Side-chain changes in a minibinder against a Cytophagales outer membrane beta-barrel protein

How can a helix grip a surface where greasy side chains lie scattered among polar and acidic ones? That was the problem posed by the strands and loops of this target, an outer membrane protein beta-barrel domain-containing protein from Cytophagales. Every structure and binding outcome here was computed, not measured.

Target sequence: MKKILVLLTFVVGLTTTGYSQFIKQGTILGGGSFEFRSHKDGDSDIKRSGVSLMPWAGYLVIDNFVAGALLGVSTGTVKGPSTKFTDTQVMFGPVARYYMDNGLFGHGQFAFGSSKNKQESGGFSSETKSSVSELRLGVGYAARISDTVLFEPVAGFLSESNKDKTSNVKNTESGFFLMAGFTIFFHSTN

Starting 88-residue binder: SEERRRRRALIRRNIKAAEVKIDFAEELNKAKPDPDLEELIKNNKEAVEKLEELLEEEDDEELAEKLEKEYKELVRRNQKLFRKIMRG

Computed backbone of the complex, before any changes:
């Protein structure tokens, strides 16, 4: 508890200056997150691995207000002794942010795309394709860690819908999210 | 009719798909027991029963509609369970 609070205070302290430079009209933002995982579930023979990439880019169309786009690509596997599950997902869509002078920002993103998963057991397989959409709305903080790089935790509300293309069954899930990424900014000349 | 044959073929394919899902979940549950996997297995077995009854009673339109609705609800619940399980 205290170590987490001290870290948050330190991050906020480092990032309270210089925000006016990147929130001016014409600034280009680029960022994203990358994840690679590979591990074994405890003492079991279940192995999990995955790759996830979520780059985004944006532009300050007017002071404080960013419009941009994201691309999300992920693939993962879960393997048992005689089983394998593979999931692949591709999504893209708009991003909008409003940065305040103190480093806080509002964040909205909407993405849509498709996923494909395959379950294999005993020489047989079942494949499912889905249409996916996702809305995220939240609040973040732009913690400046260098002259041009921001660390941006974001927390908020997530709503995800998917529709199985074979059964036409639609599921909607919602909840809280916490994410973080890095953002690089450039001020456009001319 | 050709449309009836296509519907019955789709139902049979869905039964086979559910059987693969049951076997997948049973093998994974043997490796690491999980109450969510047990519920997934139960729901898929019930889904197969609904589809088998649908093949037998497809001419009873009211019963067929009820069975299809019950099947889709089981599929919806199982999709949620499956995502939870695969996230770890």

Initially, the binder's first helix lay against target I46, T83 to F85 and F124 to S126, while its third helix reached target F85, V169, N171, E160 and E173. Below, mutated positions belong to the binder, and the residues they touched belong to the target.

1. The first trial changed F to R at position 82 and R to H at position 83. F82 had rested against target F85 and Q119, while R83 hydrogen-bonded to N162 and paired with E173. The mutations appeared detrimental to predicted binding, so the starting design remained the current lead. R82 touched F85 and N117, but H83 found no lasting partner, suggesting that a short, mostly neutral histidine served this acidic patch poorly.

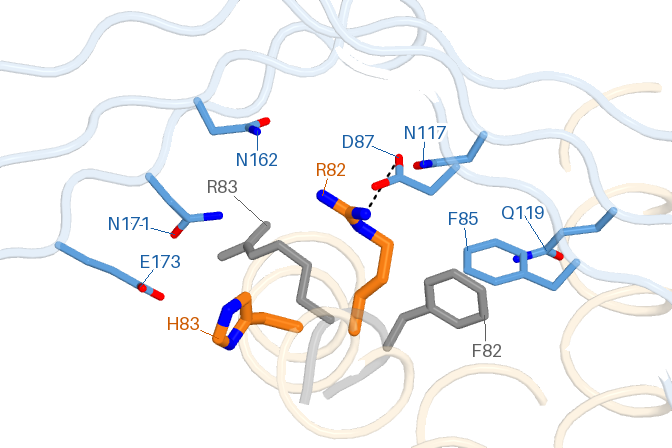
F to R at position 82 and R to H at position 83 near target F85, N162 and E173, with old side chains gray, new ones orange and target residues blue. The close-ups each come from a single predicted structure, whose polar contacts are dashed; only those that persist from model to model count as bonds in the text.

2. Next came V to P at position 20 and K to R at position 80. V20 had touched target F124, S125 and S126, and K80 had touched N171. Judged against the current lead, the pair conferred diminished predicted binding and was dropped. R80 added a hydrogen bond to N171, but P20 kept only S126. Proline may also have distorted the first helix.

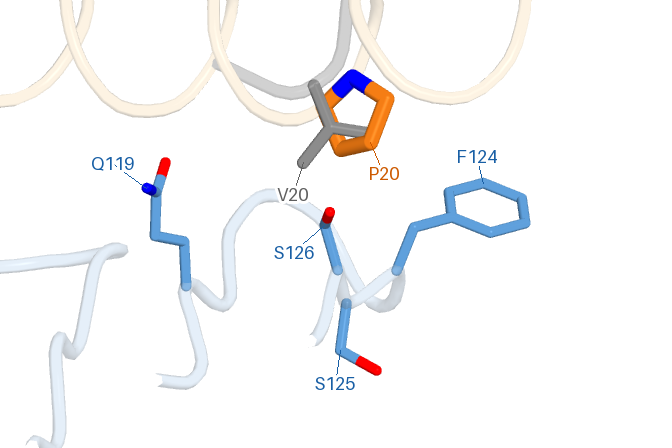
V to P at position 20, beside target F124, S125 and S126.

3. This trial combined K to F at position 16, A to Q at position 31 and F to M at position 82. K16 had lacked a stable partner, A31 had touched target I46, and F82 had met F85 and Q119. The set improved predicted affinity and became the current lead. F16 settled against F124, Q31 reached P81 as well as I46, and M82 retained F85. The new aromatic pairing plausibly helped, though no mutation was tested alone.

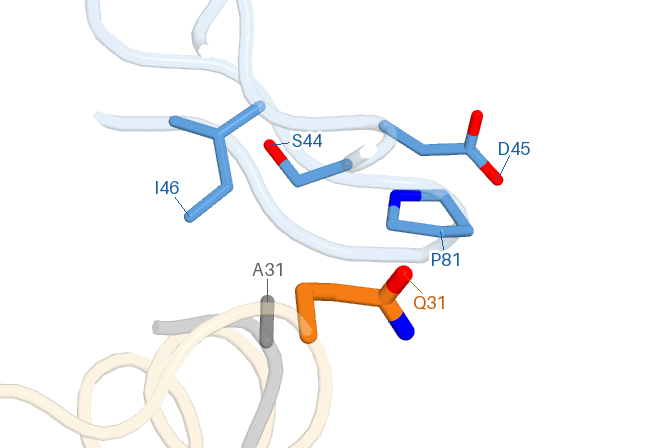
A to Q at position 31, beside target I46 and P81.

4. The mutations were A to Q at position 17, E to S at position 27 and L to V at position 28. A17 had grazed target Q119 and S126, E27 had touched T83, and L28 had touched I46 and T83. They appeared inconsequential for modelled binding and were not kept. Q17 hydrogen-bonded to S126, S27 met P81 and V28 held I46. Binder V20 and K21 lost target Q119, so gains may have offset losses.

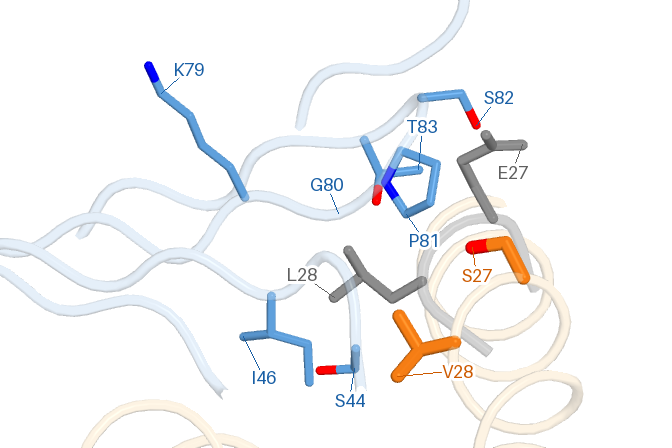
L to V at position 28 and E to S at position 27, near target I46, P81 and T83.

5. This trial changed V to A at position 20, F to Y at position 24 and G to H at position 88. V20 had contacted target Q119, S125 and S126, F24 had covered T83 to F85, and the terminal G88 had brushed R48. Against the current lead, predicted binding was greatly diminished, and the set was discarded. No reliable bound arrangement emerged, so contacts could not explain the loss.

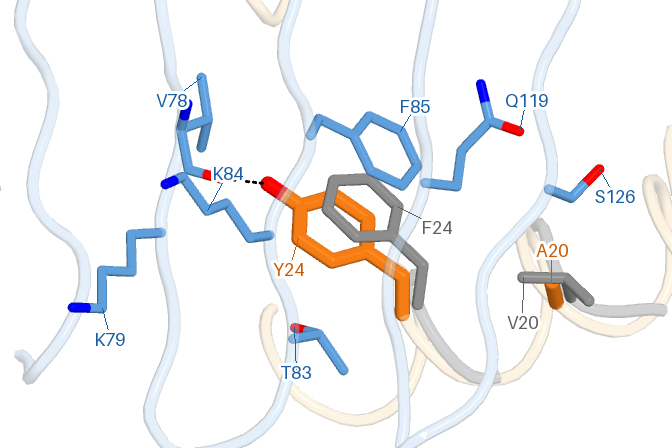
F to Y at position 24 and V to A at position 20, near target T83, F85 and Q119.

6. Next were R to N at position 13, E to H at position 27 and M to F at position 82. R13 had skimmed target E127 and T166, E27 had touched T83, and M82 had touched F85. Together they weakened predicted affinity and were dropped. N13 had no lasting contact, H27 hydrogen-bonded to S82, and F82 regained Q119. Binder M86 lost target G76 and T77, perhaps because the restored ring displaced it.

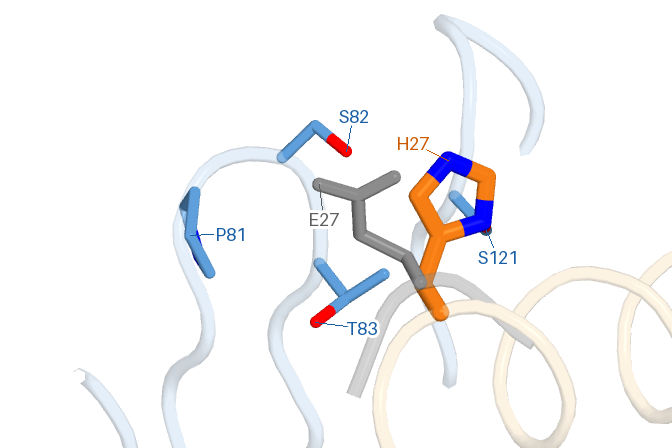
E to H at position 27, beside target P81, S82 and T83.

7. This trial made A to E at position 17, K to L at position 21 and K to L at position 80. A17 had lightly touched target Q119 and S126, K21 had leaned on Q119, and K80 had grazed N171 and E173. The combination appeared detrimental to computed binding and was set aside. E17 met S126 and L80 met N171 and E173, while L21 scarcely reached Q119. Binder K32 lost a salt bridge to target D41, and the more negative charge may have suited this acidic site poorly.

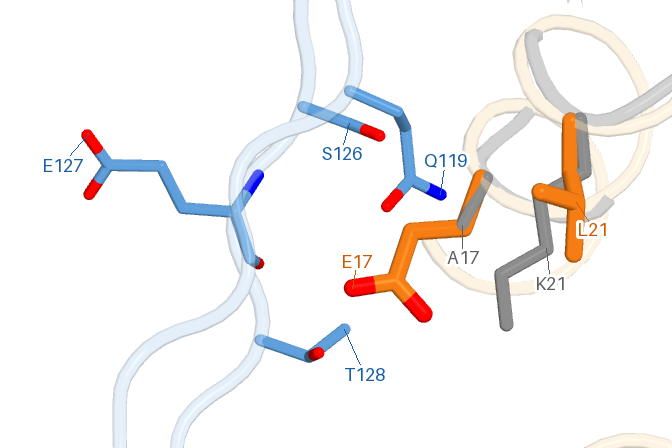
A to E at position 17 and K to L at position 21, near target Q119 and S126.

8. The mutations were N to D at position 14, F to Y at position 24 and Q to Y at position 31. N14 had brushed target T166, F24 had covered T83 to F85, and Q31 had touched I46 and P81. Compared with the current lead, they conferred much poorer predicted binding and were rejected. The complex could not be modelled reliably. Y24 was shared with trial 5, hinting that its hydroxyl was hard to bury, although other mutations accompanied it each time.

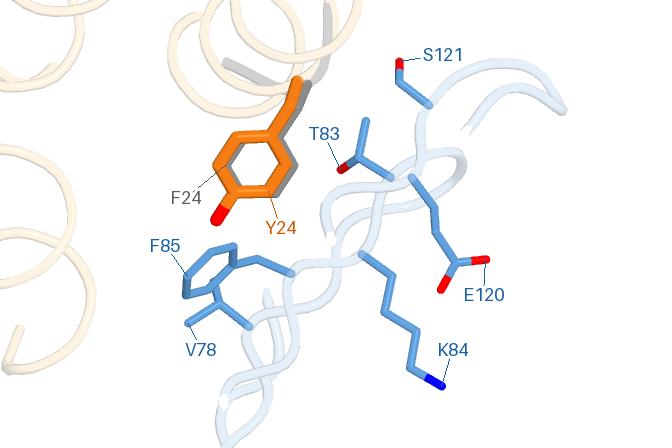
F to Y at position 24, beside target V78, T83, K84 and F85.

9. This trial paired V to L at position 20 with R to K at position 83. V20 had contacted target Q119, S125 and S126, and R83 had formed a salt bridge with E173. The pair improved predicted affinity and was carried forward in the current lead. L20 spanned F124 to S126, K83 paired with E160, and binder F24 gained target V78 and Q119. Leucine's longer reach may have seated the helix better, though the shifted salt bridge could also have contributed.

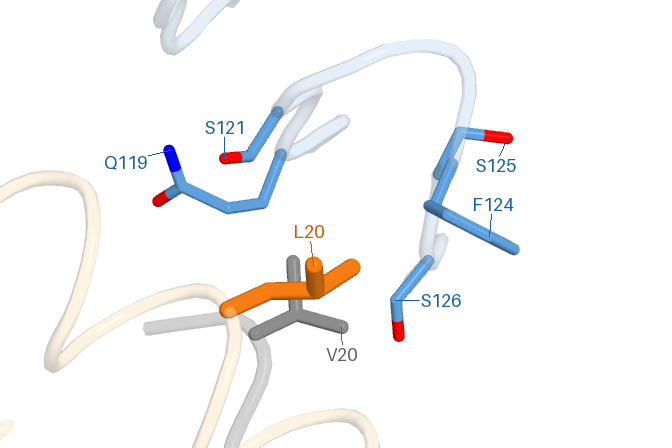
V to L at position 20, beside target F124, S125 and S126.

10. Next came E to D at position 27 and K to A at position 42. E27 had lain along target G80 to T83, hydrogen-bonding to S82 and T83, while K42, on the second helix, had no regular partner. The pair appeared inconsequential for predicted binding and was not adopted. D27 preserved those hydrogen bonds and A42 stayed unengaged, so the shorter acid apparently sufficed.

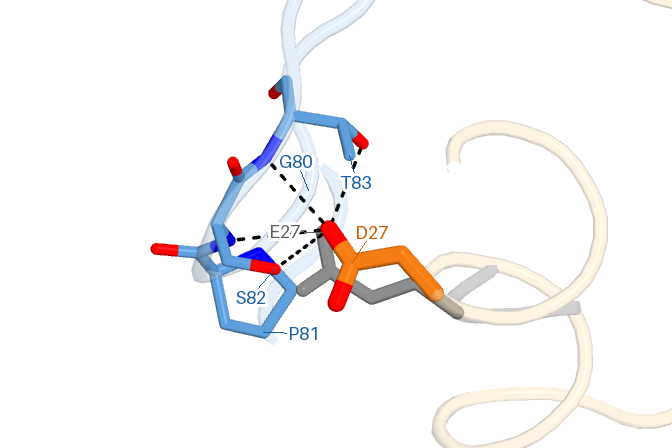
E to D at position 27, beside target G80 to T83.

11. This trial changed L to A at position 20, L to R at position 28 and Q to V at position 79. L20 had covered target F124 to S126, L28 had touched I46, and Q79 had hydrogen-bonded to N171. Judged against the current lead, the set sharply diminished predicted binding and was discarded. A20 made only glancing contacts, R28 kept I46 but approached the positive R48, and V79 touched N171 without hydrogen bonding. Lost packing, repulsion and the missing bond could each have mattered.

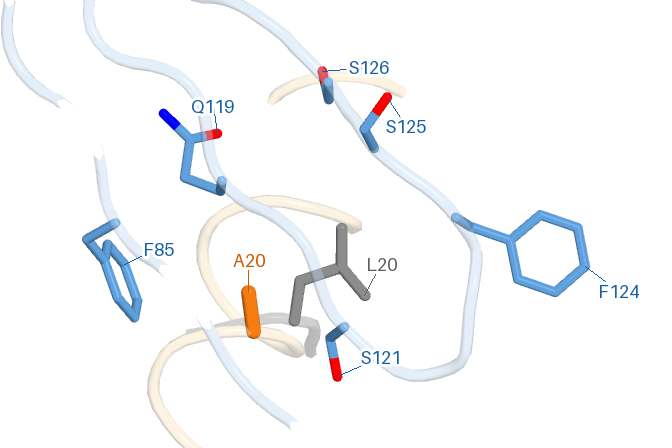
L to A at position 20, near target Q119, S121 and F124.

12. The mutations were F to M at position 16, R to S at position 76 and M to L at position 86. F16 had touched target F124, R76 had lain against V169 and N171, and M86 had covered G76 to V78 and F85. They weakened expected affinity and were dropped. M16 merely brushed S125, S76 hydrogen-bonded to N171 but lost V169, and L86 traded V78 for D87. Reduced hydrophobic contact was a likely cause.

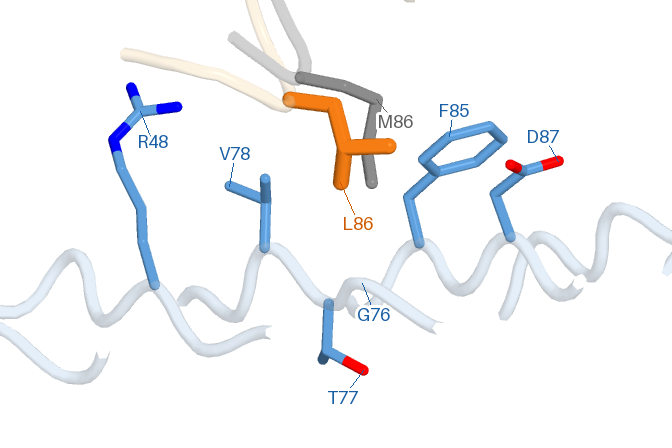
M to L at position 86, near target V78, F85 and D87.

13. This trial combined F to L at position 24 with E to D at position 27. F24 had contacted target V78, T83 to F85 and Q119, and E27 had bonded to S82 and T83. The pair appeared neutral for modelled binding, and the current lead stood. L24 still covered T83 to F85 and D27 kept the hydrogen bonds, suggesting that position 24 needed nonpolar bulk more than a ring.

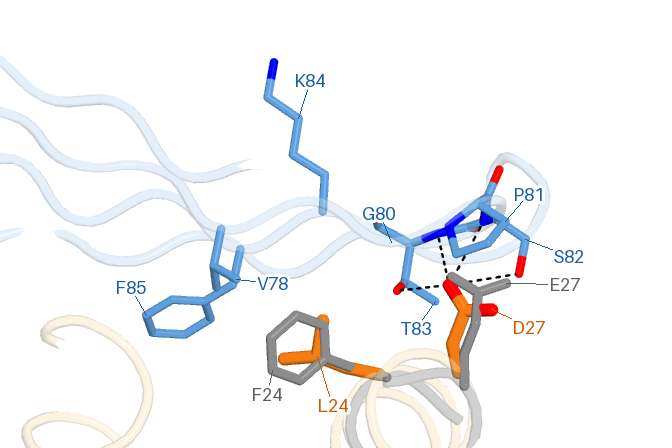
E to D at position 27 and F to L at position 24, near target S82, T83 and F85.

14. Next were R to F at position 13 and A to H at position 17. R13 had no persistent contact, and A17 had grazed target S126. Relative to the current lead, they conferred essentially no change in predicted binding and were not kept. F13 reached T128 and T166, while H17 touched T128 and hydrogen-bonded to S126. These additions may have been too exposed to water to matter.

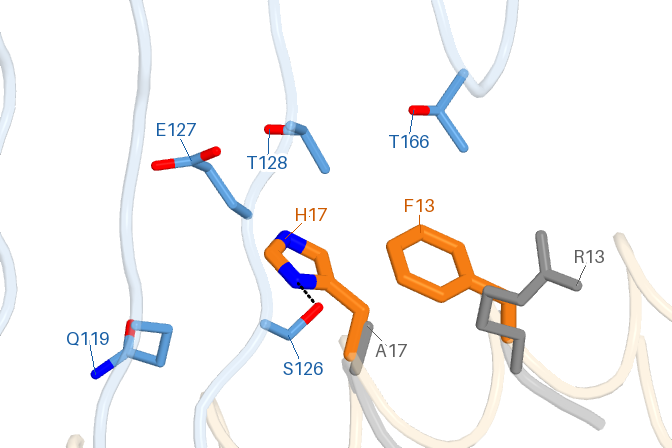
A to H at position 17 and R to F at position 13, near target S126, T128 and T166.

15. This trial paired A to H at position 17 with E to D at position 27. A17 had skimmed target S126, and E27 had bonded to S82 and T83. The pair left predicted affinity about as it was and was not adopted. H17 hydrogen-bonded to S126 and, through its backbone, Q119, while D27 held S82 and T83. The new bonds perhaps only replaced bonds to water.

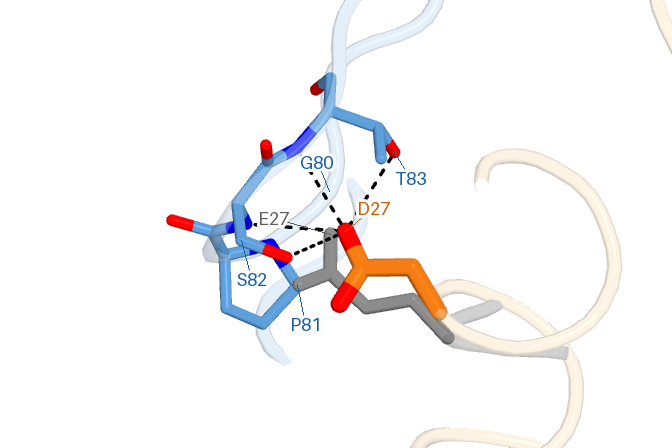
E to D at position 27, with target G80, P81, S82 and T83.

16. The mutations were R to E at position 12, A to H at position 17 and E to D at position 27. R12 had lacked a stable partner, A17 had brushed target S126, and E27 had bonded to S82 and T83. They appeared inconsequential for predicted binding, leaving the current lead in place. H17 bonded to S126 and D27 to S82 and T83. E12 remained unengaged, which probably explained why its charge reversal was tolerated.

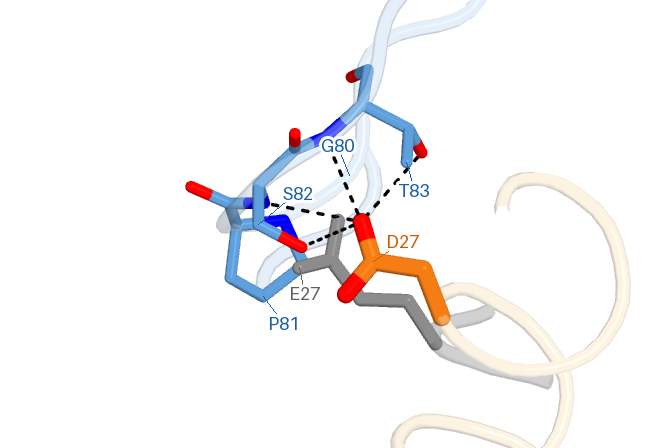
E to D at position 27, alongside target G80 to T83.

The best design came from trial 9 and carried F16, L20, Q31, M82 and K83. It was predicted to bind far better than the start, with a confidently modelled interface.

Final sequence: SEERRRRRALIRRNIFAAELKIDFAEELNKQKPDPDLEELIKNNKEAVEKLEELLEEEDDEELAEKLEKEYKELVRRNQKLMKKIMRG

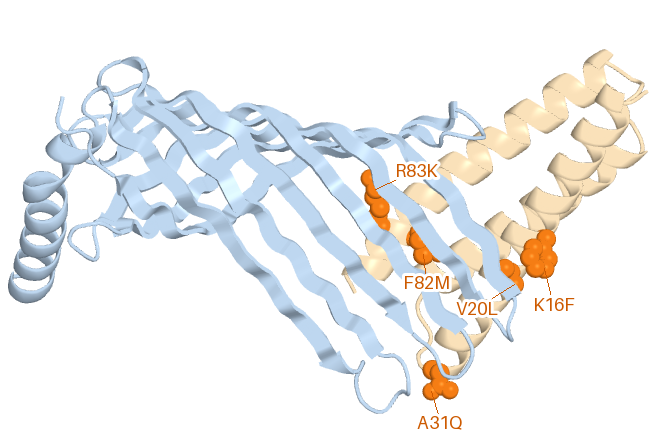
The whole final complex, with the target pale blue, the binder pale orange and side chains that differ from the start as orange spheres.

On the binder's first helix, the predictions favored a nonpolar ridge: phenylalanine at 16 and leucine at 20 against target F124, phenylalanine or leucine at 24 over target T83 to F85, and an aliphatic residue at 28 beside glutamine at 31 against target I46. Either acid at 27 served target S82 and T83, and serine was tolerated earlier. On the third helix, they favored methionines at 82 and 86 around target F85, arginine at 76 and glutamine at 79 near target N171, and a positive charge at 83 facing target E160 or E173.

Because mutations came in groups, these preferences remained inferences. Extra contacts from positions 13 and 17 brought no evident gain. The predictions disfavored designs with alanine or proline at 20, tyrosine at 24 or arginine at 28, and those that gave up positive charge near the target's acidic patch.